# Fitting a helical minibinder to ribosomal protein bS16

This site on small ribosomal subunit protein bS16 poses a mixed chemical problem. Arginines and lysines lie beside tyrosines, prolines and leucines, across strands, loops and a helical edge. A binder must cover the nonpolar surface while leaving the charged groups with partners or access to water.

Target sequence: MSVKIRLKRMGAKKKPFYRIVVADSRCPRDGKFIEEIGYYNPLVEEKTVKVDSEKVQQWIKNGAKPTDTVDRLFKNNGVYEAK

Starting minibinder, 94 residues: SKERARIEREVAENMAKLAEAKQFFEDYLKNQPDDPKGKKVVNLIVMVEIFQNDFNELDPDDVKEAESLFATFDVIMAYIQRHIAKLKEELANQ

Computed backbone of the complex, before any changes:
């Protein structure tokens, strides 16, 4: 089983908003997911990323793999450095 | 088929815009290492990469999803271009 942490595109037309989800890599990107662990709002300058860092670390410990984009997002926003 | 070809062409055009924007931001960071706006520029690069991934994963036969993504991209690219213009203006004023 390959579990990914990836972005799921949401939000209204012309208002981009992404959920950060844990999903089986075989599921479509816009389909089912196992757990929603946060969000990413690209057009705001504050609170752009909100994610449960403990859940992130727990899922990674259990073998989940962030996509390259999610990994960069987490690094830039201090997700891996949070307790 | 015609719709698929149009969508693939629009994806290619948008990917070229994203690549150009990314190059500008990467060059900006290299040339302005102590700029307090560096974190904001990195966030703009992440935004570009998210849309590059969205376009890479888009099924060109899913016309409704493609049109939704194109509409959202237009908003994002306008936002990106405003920031590029602002950064260029600030460089010219240094």
């Amino acid at each position: 089983m390959s579990v990914k942490i990836r972005l799921k595109r949401m939000g209204a037309k012309k208002k981009p908003f992404y959920r950060i989800v844990v999903a089986d890599s075989r599921c479509p990107r816009d389909g089912k997911f196992i757990e929603e662990i946060g969000y990413y709002n690209p057009l705001v300058e504050e609170k752009t990323v909100k994610v449960d860092s403990e859940k992130v670390q727990q899922w990674i410990k259990n073998g989940a793999k962030p996509t390259d984009t999610v990994d960069r997002l987490f690094k830039n926003n201090g997700v891996y450095e949070a307790k | 088929s015609k719709e698929r070809a149009r969508i693939e062409r629009e994806v290619a055009e948008n990917m070229a815009k994203l690549a150009e924007a990314k190059q500008f931001f990467e060059d900006y960071l290299k040339n302005q290492p102590d700029d307090p706006k560096g974190k904001k520029v990195v966030n703009l690069i992440v935004m570009v990469e998210i849309f590059q991934n969205d376009f890479n994963e888009l099924d060109p036969d899913d016309v409704k999803e493609a049109e939704s993504l194109f509409a959202t991209f237009d908003v994002i690219m306008a936002y990106i271009q405003r920031h590029i213009a602002k950064l260029k203006e600030e460089l010219a004023n240094q």

All structures and effects on binding were computed, not measured, and reflect how a structure prediction model judged each interface.

The starting design met the target with helices 2 and 3. Each variant was made from, and compared with, the baseline, meaning the best design up to that point.

## 1. N43→H and V75→R

Changing binder N43→H and V75→R left predicted affinity about level. On helix 2, H43 traded asparagine's hydrogen bond to target N76 for one to Y40, and lay against target P42 and T48. On helix 3, R75 bonded to the backbone of target K14, where valine had packed. These exchanges brought no net gain and were not kept.

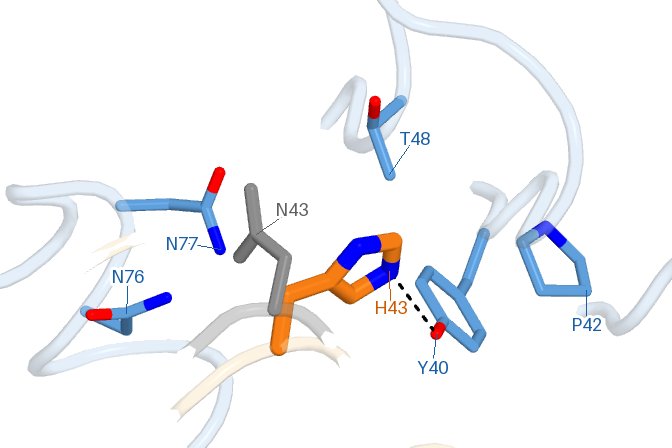
Binder N43→H, with the old side chain gray, the new one orange, and target Y40, P42, T48, N76 and N77 blue. These views use one predicted model apiece and draw its polar contacts as dashes; only those that persist from model to model count as bonds in the text.

## 2. S68→A and L69→D

The helix 3 changes S68→A and L69→D were computed to be neutral, so the baseline stayed. Position 68 only grazed target R9 either way. Binder D69 replaced leucine's packing on R9 with a salt bridge, but binder E65 lost its own, suggesting that one carboxylate simply displaced another.

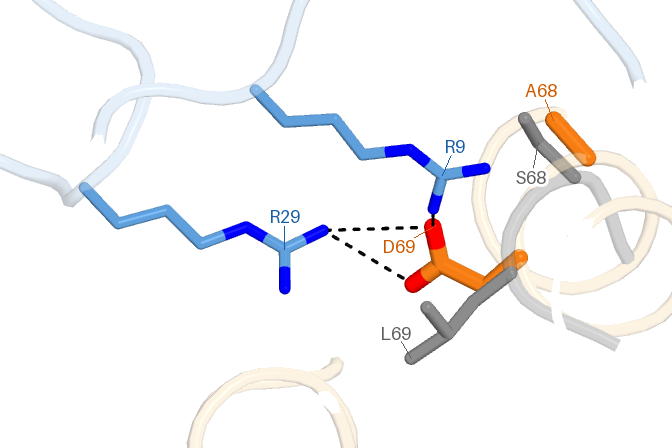
Binder L69→D and S68→A with target R9 and R29.

## 3. S68→D and Y79→I

With S68→D and Y79→I, the predicted effect was negligible, and neither was retained. Binder D68 formed a salt bridge with target K13, while the shorter I79 largely gave up tyrosine's contact with target L43. Binder L69 and I76 also lost packing, which may have offset the new charge pair.

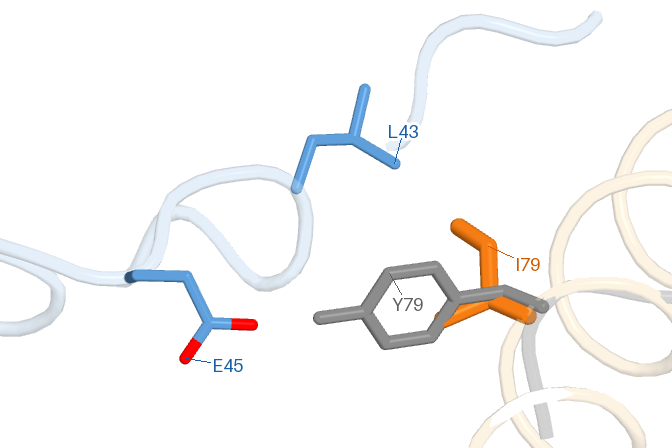
Binder Y79→I beside target L43 and E45.

## 4. F51→L

Predicted affinity rose with F51→L, which entered the baseline. Both side chains at this helix 2 position hardly reached target Y18, so direct contact does not explain the gain. Elsewhere, binder N43 gained a hydrogen bond to target N77, binder T72 gained one to target R9, and binder V75 met target P16. Leucine may have let the helices settle differently.

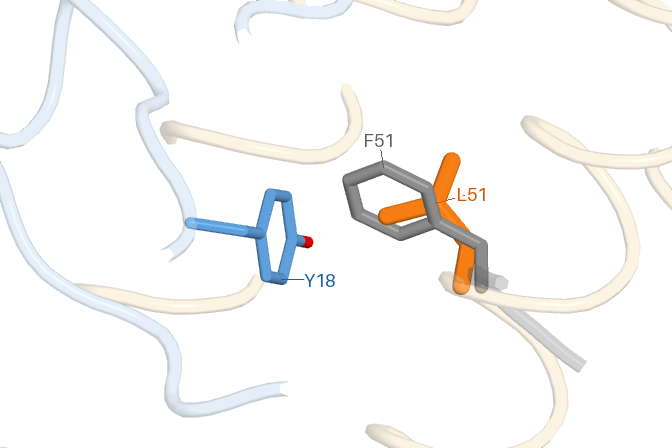
Binder F51→L near target Y18.

## 5. T72→Y

The T72→Y variant was an equivalent predicted binder and was set aside. Threonine had bonded to target R9 and rested on P16. Tyrosine spread over target R9, P16 and Y18 and bonded to the backbone of M10 and F17. A wider reach need not improve an interface.

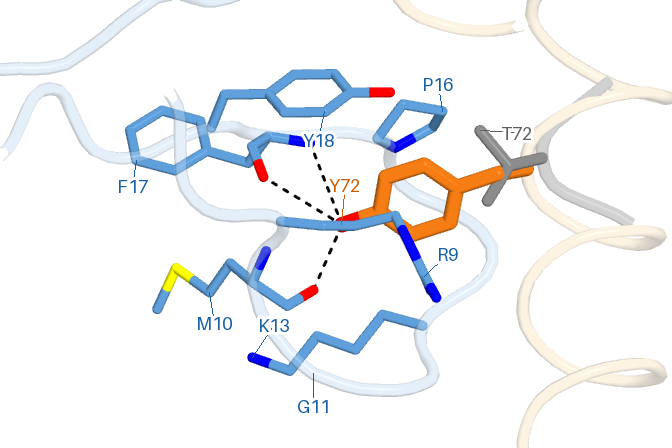
Binder T72→Y among target R9, M10, P16, F17 and Y18.

## 6. I50→R and E57→K

Predicted affinity fell sharply with I50→R and E57→K, and both were rejected. The binder could no longer be placed reliably. Its I50 had nestled among target L7, Y18, Y40 and T69, and its E57 had paired with target R29. Burying a charge and putting lysine beside arginine are both plausible causes.

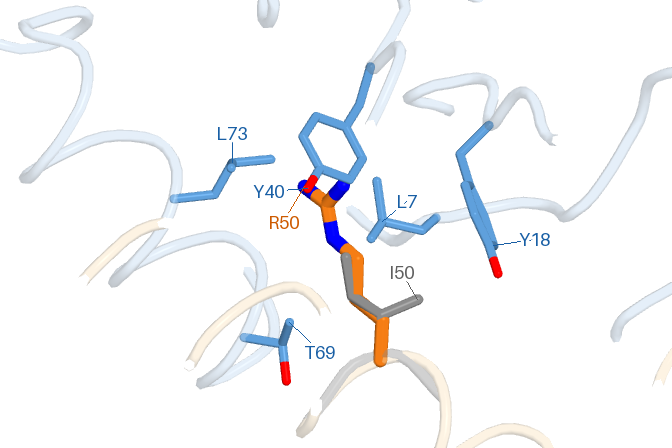
Binder I50→R, laid onto the baseline pose, with target L7, Y18, Y40, T69 and L73.

## 7. V42→I

On its own, V42→I made little predicted difference, so valine stayed. Either residue leaned on target N76 from helix 2, and the extra carbon found no new partner.

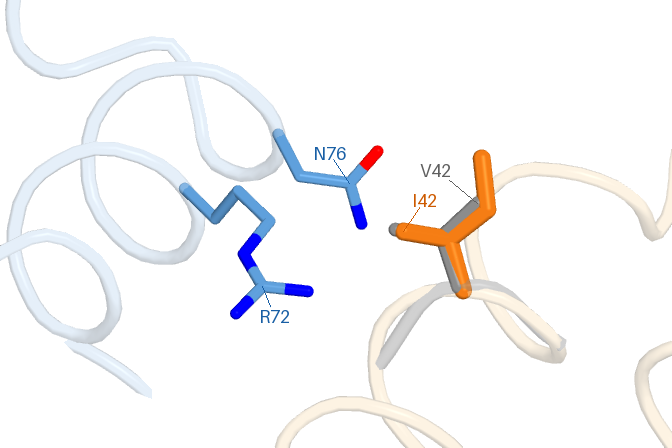
Binder V42→I beside target R72 and N76.

## 8. V42→I and D54→T

Combining V42→I with D54→T was computed to be unfavorable, and the baseline held. Binder I42 still met target N76, but T54 lost aspartate's hydrogen bond to target Y18 and only brushed R9. Since V42→I alone was neutral, the loss points to D54→T. A carboxylate probably suits this spot between a tyrosine hydroxyl and arginines.

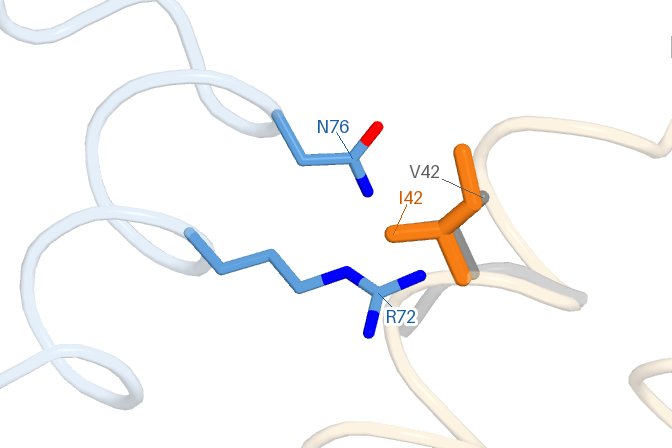
The V42→I change in this variant, with target R72 and N76.

## 9. M47→F and I50→F

The predicted effect of M47→F with I50→F was strongly negative, and the pair was dropped. No dependable bound arrangement emerged. Binder M47 had touched target P42, a helical turn from where I50 met the target's strands. Rigid rings may have held helix 2 away, though neither can be blamed separately.

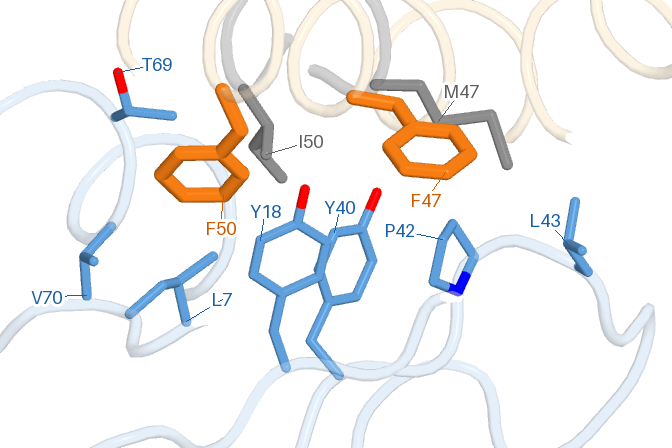
Binder I50→F and M47→F with target L7, Y18, Y40, P42, L43 and T69.

## 10. K40→L and T72→S

Together, K40→L and T72→S gave a better predicted binder and became the baseline. Binder S72 preserved threonine's contacts with target R9 and P16. Leucine gave up lysine's salt bridge to target E45, which now bonded to binder H83 instead of Y79. That salt bridge was apparently dispensable, but which change helped is unresolved.

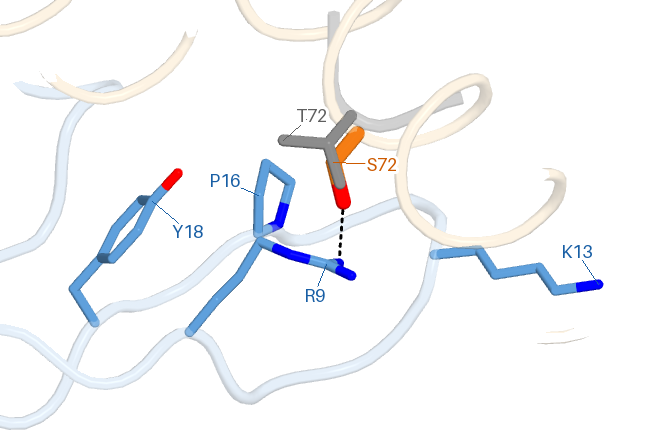
Binder T72→S with target R9, K13, P16 and Y18.

## 11. I50→A

The change I50→A was computed to be favorable and was carried forward. Alanine kept contact with target Y18 but let go of L7, Y40 and T69. Meanwhile binder V46 reached target Y40, and binder V42 and I45 reached target R72. A small residue may let helix 2 sit closer, consistent with the poor showing of the variants containing arginine or phenylalanine here.

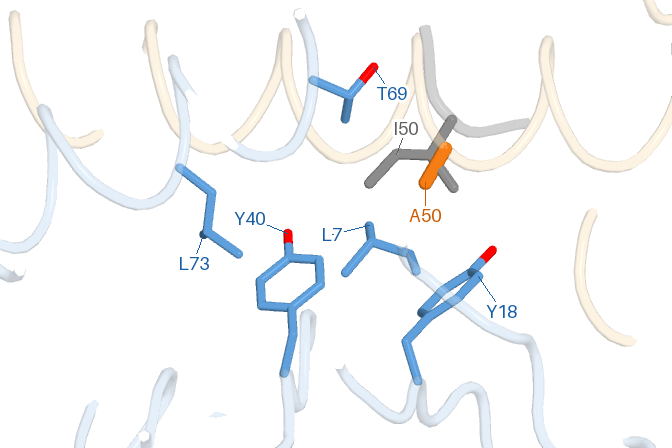
Binder I50→A among target L7, Y18, Y40, T69 and L73.

## 12. E57→P

The E57→P variant was a far poorer predicted binder and was discarded. In the current baseline, glutamate formed a salt bridge with target R6; with proline, the binder's placement became uncertain. Proline removes both the charge and a backbone hydrogen bond donor, so it may also have distorted helix 2.

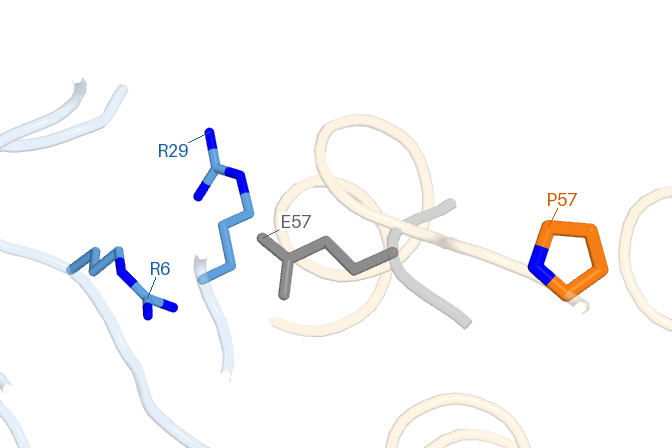
Binder E57→P, laid onto the baseline pose, with target R6 and R29.

## 13. K17→L and M47→A

Predicted affinity rose greatly with K17→L and M47→A, and both joined the baseline. Methionine had lain against target P42 and L43. With alanine there, the binder backbone at positions 43 and 47 hydrogen-bonded to target Y40, again suggesting a closer approach. Position 17, on helix 1, had no lasting target contact in either form, but leucine could have helped the fold, so the credit cannot be assigned.

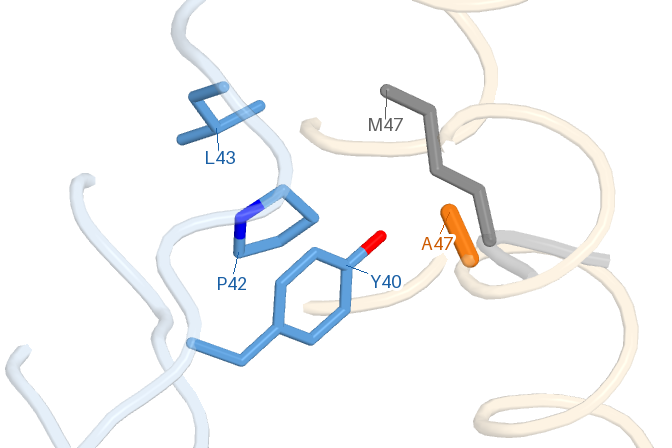
Binder M47→A beside target Y40, P42 and L43.

## 14. N53→S and I76→W

The pair N53→S and I76→W was computed to be highly unfavorable and was not adopted. Serine lost asparagine's hydrogen bond to target T69. Tryptophan kept isoleucine's contacts with target P16 and P42 and extended to R9, F17, Y18 and L43, while binder Y79 and H83 lost some packing. The missing bond, crowding by the ring, or both may be responsible.

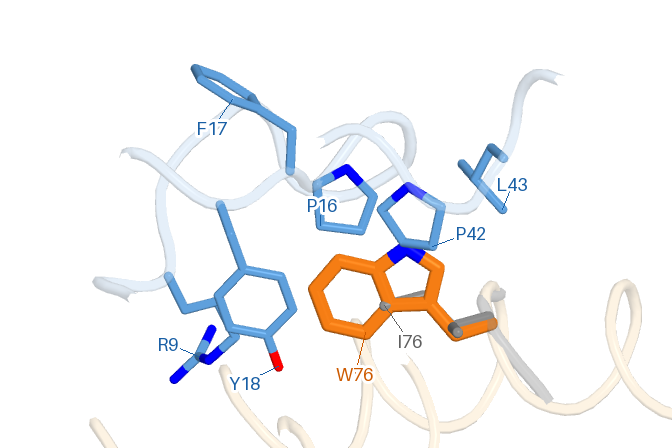
Binder I76→W among target R9, P16, F17, Y18, P42 and L43.

## 15. I45→Y and V46→H

With I45→Y and V46→H, predicted affinity fell steeply, leaving the baseline in place. Binder Y45 lost isoleucine's marginal contact with target R72. Histidine kept valine's partners, target Y40, R72 and L73, and bonded to N76. However, binder K39 lost its packing and a hydrogen bond to target N76, and binder V42 left target R72. A larger, polar residue may fit position 46 badly, although it was not tested alone.

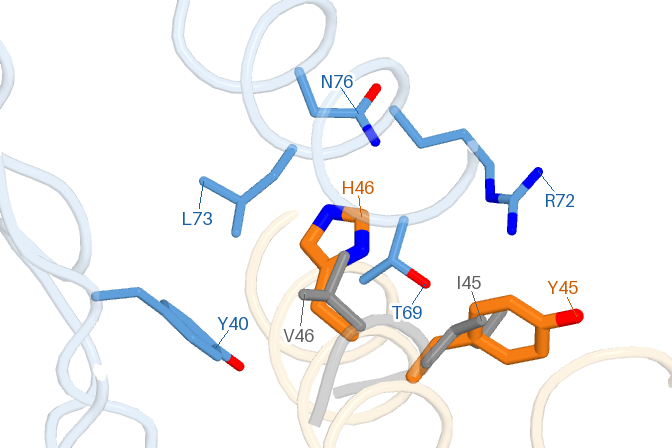
Binder V46→H and I45→Y with target Y40, T69, R72, L73 and N76.

## 16. E57→D and Y79→V

Predicted affinity held about steady with E57→D and Y79→V, and neither was kept. Binder D57 preserved the salt bridge to target R29. Valine still touched target L43 but lost tyrosine's contacts with P42, V44 and the E45 backbone, apparently at little cost.

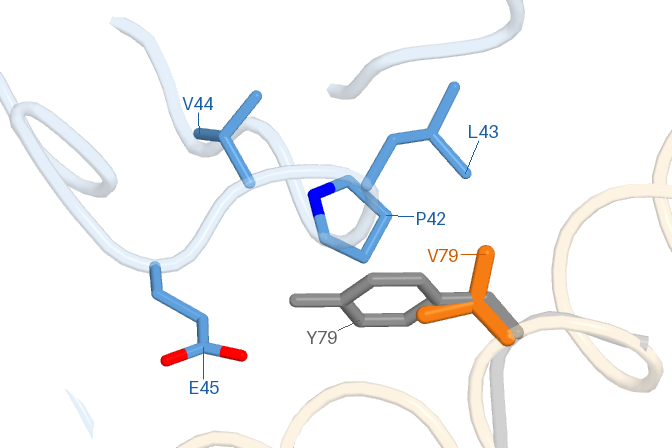
Binder Y79→V beside target P42, L43, V44 and E45.

## What the target wants from a binder

The best design was variant 13, a far better predicted binder than the start, with a confidently modelled interface. It carried K17→L, K40→L, M47→A, I50→A, F51→L and T72→S.

Final sequence: SKERARIEREVAENMALLAEAKQFFEDYLKNQPDDPKGKLVVNLIVAVEALQNDFNELDPDDVKEAESLFASFDVIMAYIQRHIAKLKEELANQ

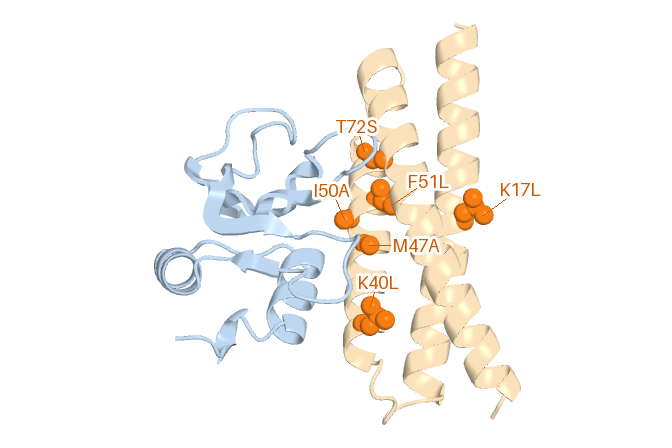
The final complex, with the target pale blue, the binder pale orange, and side chains that differ from the start as orange spheres.

The predictions favor a low, nonpolar face on binder helix 2: valine at 46 and alanines at 47 and 50, facing the patch around target Y18, Y40 and L73, with leucine over phenylalanine at 51. Around this face they favor polar partners. Binder D54 engaged target R9 and Y18, and either acid at 57 paired with target R29. Binder N43 bonded to target N76 and N77, binder N53 to target T69, and binder E49, never varied, paired with target R72.

Helix 3 covered the target's loops through V75, I76, Y79 and H83, and tolerated the substitutions tried at 68, 69, 72, 75 and 79. The predictions argue against proline at 57 and against losing the acid at 54. Less certainly, because the changes came in pairs, they disfavor bulky or charged residues at 46, 47 and 50, lysine at 57, a shortened side chain at 53, and large rings at 45 and 76.